Mutational analysis of a minibinder against an ESAT-6-like protein

The target is an ESAT-6-like protein from Vallitalea, or possibly one domain of it. Its binding site is an extended, mostly helical surface on which aliphatic and aromatic side chains are interspersed with polar and charged ones.

Target sequence: MSKSINVTPETLITQSKNVTTKVEEYETLYKKLISEVESLSSQWKGEGNSAYVTQITAFEPKFRSLQQVLNNYAEFLLKAAKVYRETEGNIVSNAKRLAK

The binder is an 88-residue minibinder whose three helices all contact this surface.

Starting sequence: MSEPEKKFKELIKRFKDEVSEEVLGEMFDDDSDNESAKEFFEQVAREAYDALEGLLNGEDADEVLDEFEEAFEEDEDEFLEEIEEEFE

Predicted starting complex, target first:
């Protein structure tokens, strides 16, 4: 059972850091996969090998698209935390102004 | 069957295990603070693994990549819609 959502500057910053850190780790993992696929294809000089490399390498933009969406979300969380922190007493008024 | 094909499949499986364990298992805490992002990542990751396995099993690459892209766009639209509702 999870708690109710707490929207505070600290929780938004923590959410943003978690997302950013793990997206960077995800990037490391998928780039490692691509590199290992290319390295393995260098050891194997067959027609089937070339097809695997082409197909897996064509997937790299898809990995990057996921990374981009989540990084944009992390940036949004950081901006929201900054707004909440700077204007606590005017949070409702500022939220309405930003939404318009 | 062939040694290189077996190694390619092992690399994909290892990548899937590493992402599931190191990224998804550690990144998205059970506090519900990142729940929408976790669900989006999990769904896209599952679709990506299915697509990669399809490619390795000889499915038509153009079809597999097109199907993944359509699913990803649909998932992204749902994710952005959820975020928009949370932060009016």
């Amino acid at each position: 059972m999870s708690k109710s959502i707490n929207v505070t500057p600290e929780t938004l910053i923590t959410q943003s850091k978690n997302v950013t850190t793990k997206v960077e780790e995800y990037e490391t993992l998928y780039k490692k996969l691509i590199s290992e696929v290319e390295s393995l294809s260098s050891q194997w000089k067959g027609e089937g090998n070339s097809a695997y490399v082409t197909q897996i390498t064509a997937f790299e933009p898809k990995f990057r698209s996921l990374q981009q969406v989540l990084n944009n979300y992390a940036e949004f969380l950081l901006k929201a935390a900054k707004v909440y922190r700077e204007t606590e007493g005017n949070i409702v008024s500022n939220a309405k102004r930003l939404a318009k | 069957m062939s040694e290189p094909e077996k190694k390619f499949k092992e690399l994909i499986k290892r990548f899937k295990d590493e992402v599931s364990e190191e990224v998804l298992g550690e990144m998205f805490d059970d506090d519900s603070d990142n729940e929408s992002a976790k669900e989006f990542f999990e769904q896209v990751a599952r679709e990506a693994y299915d697509a990669l396995e399809g490619l390795l099993n000889g499915e038509d690459a153009d079809e597999v990549l097109d199907e993944f892209e359509e699913a990803f766009e649909e998932d992204e639209d749902e994710f952005l819609e959820e975020i928009e509702e949370e932060f009016e």

All structures and effects described here are computed, and none rests on a binding measurement. Each mutant is compared with the parent sequence, meaning the best design so far, and its mutations are discarded unless it becomes the new parent. Target residues are labelled as such, and all others belong to the binder.

1. P4R replaces a helix 1 proline that rests against target W44. Carrying this mutation, the modelled complex appears about as stable as that of the parent sequence, which is retained. R4 keeps the tryptophan contact and hydrogen-bonds to the backbone of target G48. Elsewhere, N34 gains a hydrogen bond to target Y73 and D33 loses one to target Q15, so the changes may be minor or may offset one another.

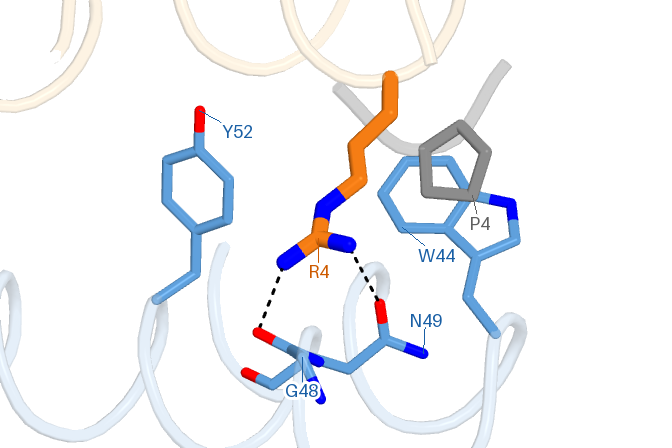
P4R beside target W44, G48, N49 and Y52, with the old side chain in gray, the new one in orange and target residues in blue. Dashes in these pictures mark polar contacts in a single prediction; a bond that most other predictions lack is treated as absent in the text.

2. V19Y, A37V and F79W enlarge one residue in each helix. In the parent, V19 contacts target Y26, A37 contacts target Y73, and F79 lies against target V69 and Y73. Predicted binding deteriorates sharply after these mutations. No reliable binding mode emerges. The added bulk may overfill the interface, but no single mutation can be blamed.

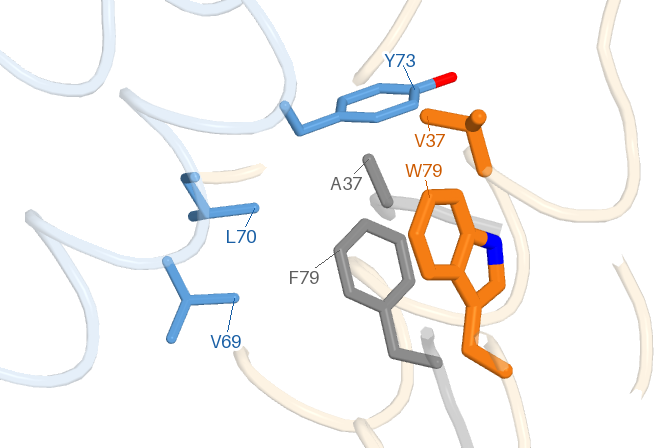
F79W and A37V, superimposed on the parent pose, near target V69, L70 and Y73.

3. F15M and E22Y in helix 1 accompany E69K in helix 3. F15 sits among target L29, Y30, L33 and F63, E22 makes a backbone hydrogen bond to target K22, and E69 forms a salt bridge with target K62. Once these mutations are introduced, the design is predicted to become a far weaker binder. Its placement is uncertain, but losing the aromatic ring and setting lysine opposite lysine are both plausible costs.

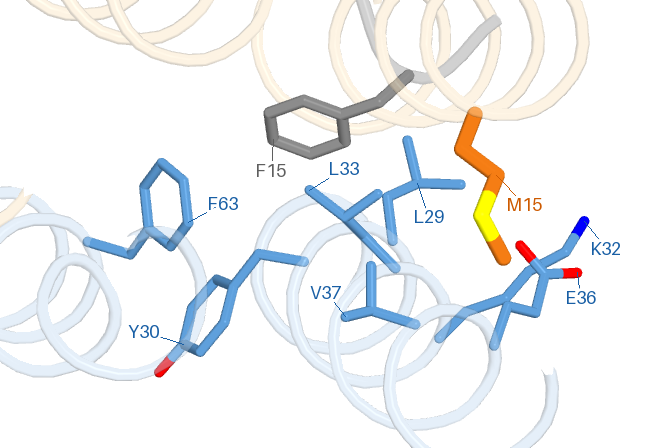
F15M, superimposed on the parent pose, with target residues including L29, Y30, L33 and F63.

4. F28P alters the loop between helices 1 and 2, where F28 has no persistent target contact. The mutation is expected to lower affinity greatly. The complex cannot be modelled with confidence, and direct contacts do not explain the loss. Because proline restricts the backbone, it may favor a loop shape that suits this particular parent poorly.

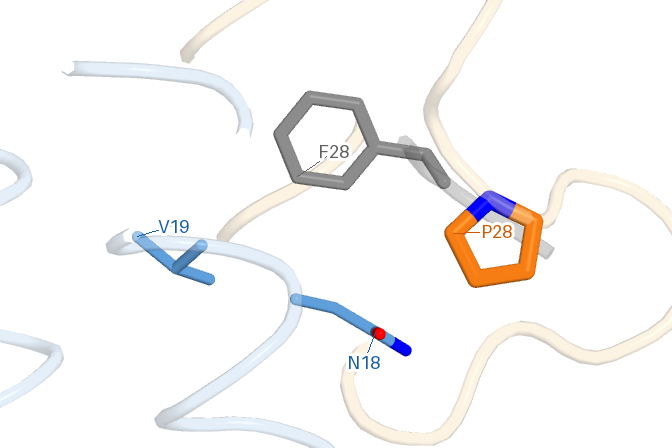
F28P, superimposed on the parent pose, near target N18 and V19.

5. D33P and F41W in helix 2 are combined with L65Y in helix 3. D33 contacts target Q15 and makes a backbone hydrogen bond to it, F41 meets target Y26, L66 and L70, and L65 rests on target F59. In the computational screen, this set is predicted to strengthen binding greatly, and the mutant becomes the parent sequence. P33 contacts target I5, T11 and Q15, with a backbone hydrogen bond to target Y73. W41 keeps the old contacts and extends to target K22 and V23, while Y65 lies against target F59 and K62 and hydrogen-bonds to the backbone of target Q55. F15 also reaches target Y26, and N34 gains hydrogen bonds to target Q15 and Y73. The larger rings probably fill the interface better, and proline may steady the start of helix 2, although their contributions cannot be separated.

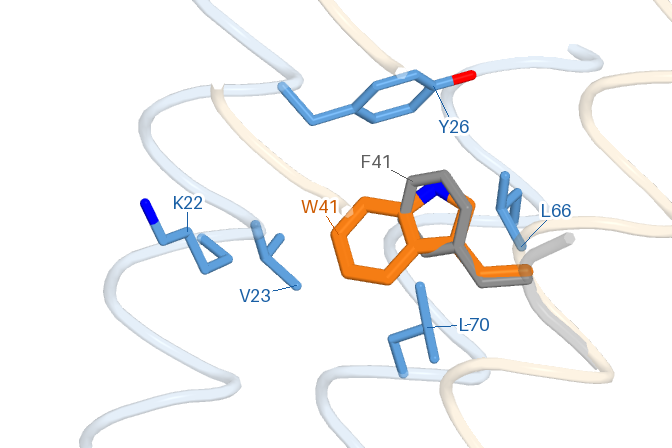
F41W among target K22, V23, Y26, L66 and L70.

6. E5A and F15L in helix 1 are joined by L55Y in helix 2. E5 hydrogen-bonds to target Y52, F15 occupies the patch formed by target Y26, L29, Y30, L33 and F63, and L55 contacts target Q55. This mutant is predicted to engage the target far less strongly than the parent sequence does. Its contacts cannot be assigned reliably. Leucine may cover the patch less well than a flat ring, though the other mutations could also contribute.

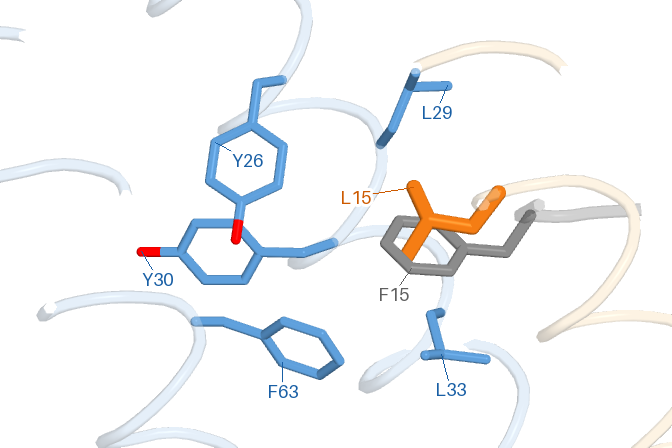
F15L with target Y26, L29, Y30, L33 and F63.

7. F15Y, V23F and P33H affect helices 1 and 2. F15 fills the same hydrophobic patch, V23 lies against target K22, E25 and Y26, and P33 contacts target I5, T11, Q15 and Y73. With these mutations, the modelled complex appears much less stable than the parent complex. No dependable pose is found. A buried hydroxyl, crowding at position 23 and the loss of proline's rigidity are all possible causes.

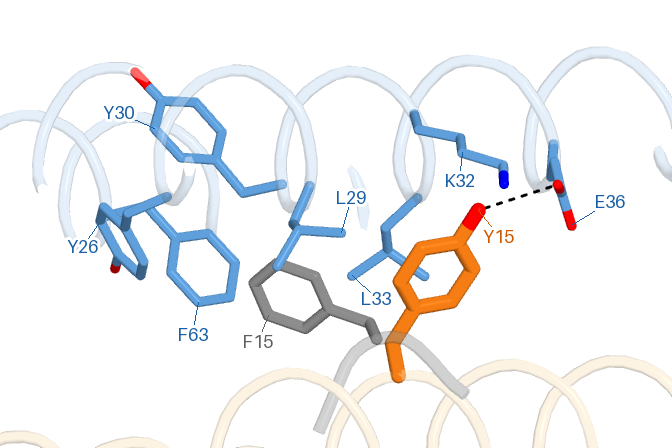
F15Y with target residues including Y26, L29, Y30, L33 and F63.

8. E22Y, P33L and L55I change the helix 1 residue whose backbone bonds to target K22, the proline beside target I5, T11, Q15 and Y73, and the helix 2 contact with target Q55. Computed binding deteriorates markedly. Y22 and I55 preserve the earlier contacts, whereas L33 touches only target Q15. N34 also loses its hydrogen bonds to target Q15, and V23 its contact with target E25. This pattern suggests a disturbance at the start of helix 2, without isolating P33L as the cause.

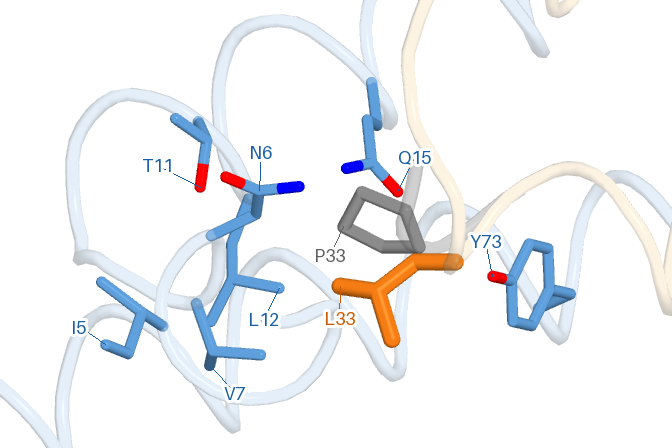
P33L near target residues including I5, T11, Q15 and Y73.

9. F15M, D31H and P33L replace the ring beside target L33 and F63, a loop aspartate with no lasting target contact, and the proline next to target Q15. Once they are introduced, the design is predicted to bind far more weakly. The binder has no well-defined placement. F15M and P33L each recur from an unfavorable combination, which casts suspicion on both but does not clear D31H.

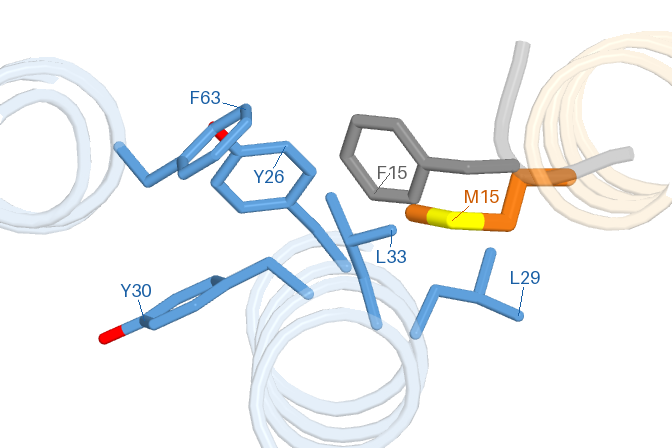
F15M with target Y26, L29, Y30, L33 and F63.

10. E5Q removes the charge from a helix 1 glutamate that both rests on target Y52 and hydrogen-bonds to it. The mutation is expected to leave affinity essentially intact, and the parent sequence stays as it is. Q5 still lies against the tyrosine but loses the hydrogen bond, which suggests that this bond contributes little.

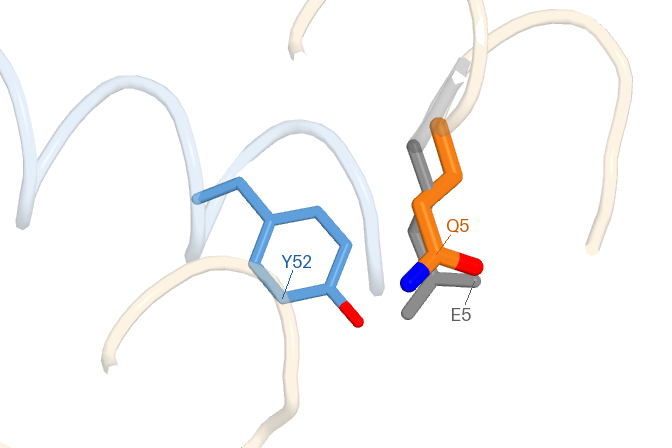
E5Q beside target Y52.

11. L11A and E18K in helix 1 accompany P33D. L11 contacts target E36 and V37, E18 contacts target L29 and forms a salt bridge with target K32, and P33 adjoins target I5, T11, Q15 and Y73. In the screen, the combination is predicted to weaken binding greatly. The binder shifts, leaving A11 only grazing target L33 and E36, and D33 scarcely reaching target N6. K18 now lies near the like charge of target K32, N34 loses its bond to the backbone of target Q15, and L52 parts from target I56. Reduced packing and charge repulsion may both contribute.

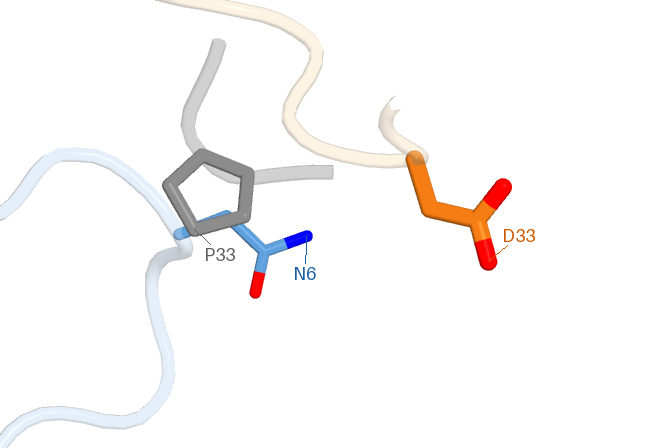
P33D near target N6, with the parent binder superimposed on the mutant pose.

12. N34P replaces an asparagine early in helix 2 that hydrogen-bonds to target Y73 and to both the backbone and side chain of target Q15. The mutant is predicted to engage the target much less strongly than its parent. No trustworthy arrangement of the complex is obtained. Proline has neither a side-chain amide nor a backbone NH, so it probably dismantles this network and may also distort the helix.

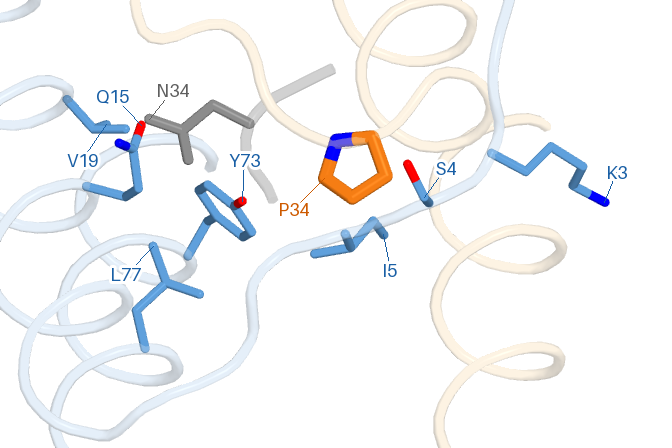
N34P, superimposed on the parent pose, with target residues including Q15, V19, Y73 and L77.

13. E18A, D31A and E69N remove three negative charges. E18 and E69 pair with target K32 and K62, respectively, while D31 in the loop has no consistent partner. Carrying these mutations, the modelled complex appears far less stable than that of the parent sequence. Its geometry is uncertain. Loss of the salt bridges is a reasonable explanation, although an effect on the loop cannot be excluded.

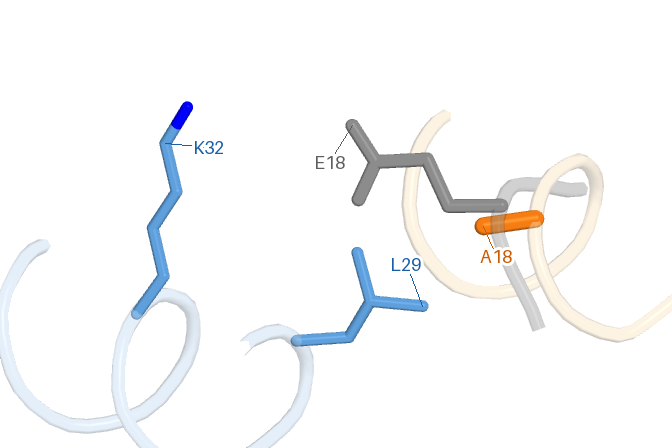
E18A beside target L29 and K32.

14. F15Y, alone this time, adds a hydroxyl to the helix 1 ring that sits among target Y26, L29, Y30, L33 and F63. Predicted binding deteriorates severely. The mutant cannot be placed with confidence, perhaps because the patch offers the hydroxyl neither room nor a hydrogen-bonding partner. This mutation could by itself account for mutant 7, and the mutants containing leucine or methionine here are also consistent with a close fit to phenylalanine.

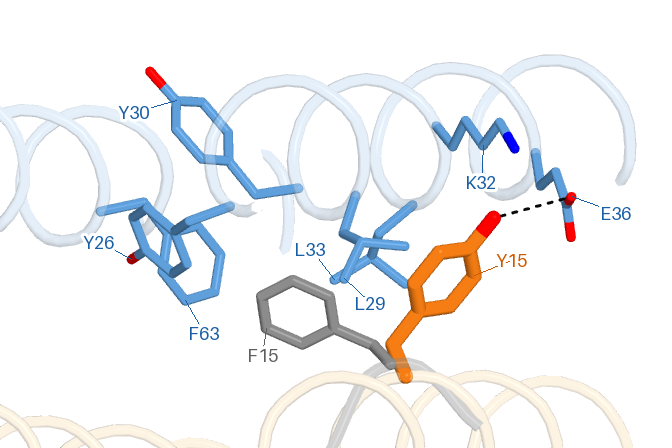
F15Y among target Y26, L29, Y30, K32, L33, E36 and F63.

15. F28P is now made in the parent containing P33, W41 and Y65, where the loop residue F28 only brushes target V19. Once it is introduced, the design is predicted to become a tighter binder, and it is adopted as the parent sequence. P28 makes only marginal contact with target N18, but N34 gains backbone hydrogen bonds to target Q15 and Y73 while giving up a side-chain bond to target Q15. The benefit is therefore probably indirect, arising from how the loop positions helix 2. Since the same mutation is strongly unfavorable in mutant 4, its effect appears to depend on the mutations acquired since, possibly the nearby D33P.

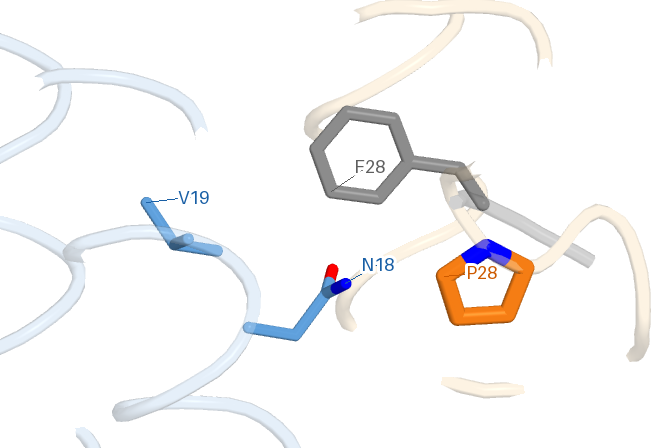
F28P near target N18 and V19.

16. K7M and V19M in helix 1 are combined with N34L. K7 contacts target L40, V19 contacts target Y26, and N34 hydrogen-bonds to target Q15, N18 and Y73. These mutations are expected to lower affinity greatly. M7 additionally reaches target W44 and M19 target L29, while L34 lies against target Q15, N18 and V19 without hydrogen bonds. F15 loses contact with target Y26, and F87 with target L77. The new nonpolar contacts seem not to compensate for the lost polar network, in keeping with mutant 12, though N34L is not tested alone.

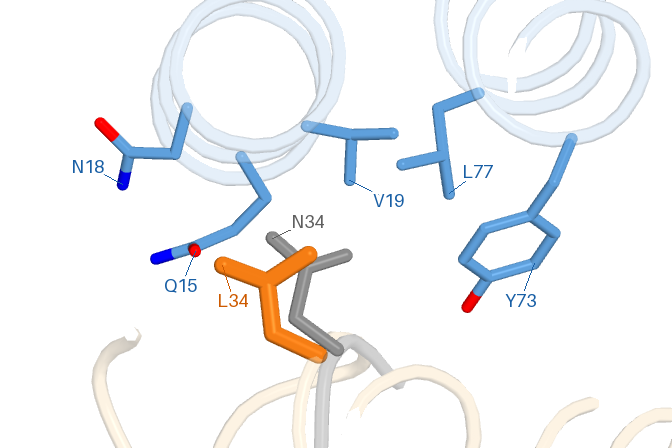
N34L with target Q15, N18, V19, Y73 and L77.

17. L56R replaces a leucine late in helix 2 that rests on target Y52 and makes a backbone hydrogen bond to it. In the screen, the mutation is predicted to weaken binding drastically. No convincing binding mode remains, possibly because a long, charged side chain cannot reproduce leucine's compact fit against the ring.

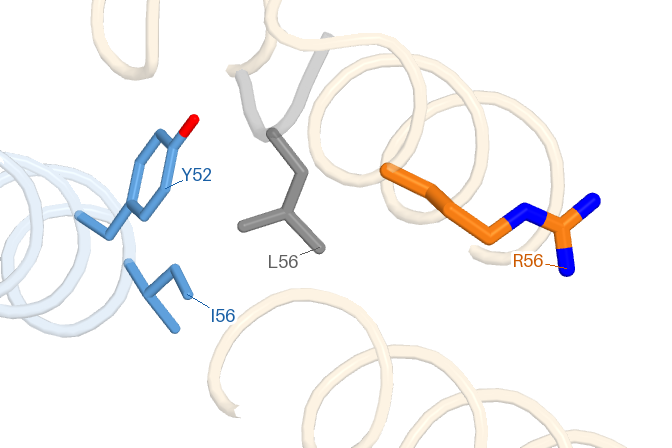
L56R, superimposed on the parent pose, beside target Y52 and I56.

The best design overall is mutant 15, which carries F28P, D33P, F41W and L65Y. Its interface is modelled with confidence, and it is predicted to bind far more strongly than the starting design.

Final sequence: MSEPEKKFKELIKRFKDEVSEEVLGEMPDDDSPNESAKEFWEQVAREAYDALEGLLNGEDADEVYDEFEEAFEEDEDEFLEEIEEEFE

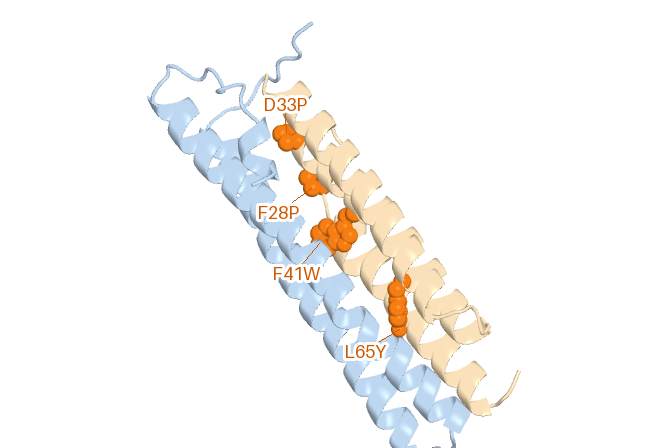
The final complex, with the target in pale blue, the binder in pale orange and side chains that differ from the start as orange spheres.

Against this target, the predictions favor a closely fitted hydrophobic face with polar contacts at specific points. Single mutations give the clearest support to phenylalanine at position 15, facing target L29, Y30, L33 and F63; asparagine at 34, bonded to target Q15 and Y73; and leucine at 56, against target Y52. Proline at 33, tryptophan at 41 and tyrosine at 65 are favored as a group, and proline at 28 helps only in the parent that contains them. F8, F40, F68, F72 and F87 extend the nonpolar face, but their importance is untested.

The predictions also favor keeping glutamates at 18 and 69 opposite target K32 and K62, and leucine at 11, although this evidence comes only from combined mutations. Position 4 tolerates arginine and position 5 glutamine. The changes they most clearly disfavor are a hydroxyl on the ring at 15, loss of hydrogen bonding at 34 and arginine at 56, along with simultaneous enlargement of positions 19, 37 and 79.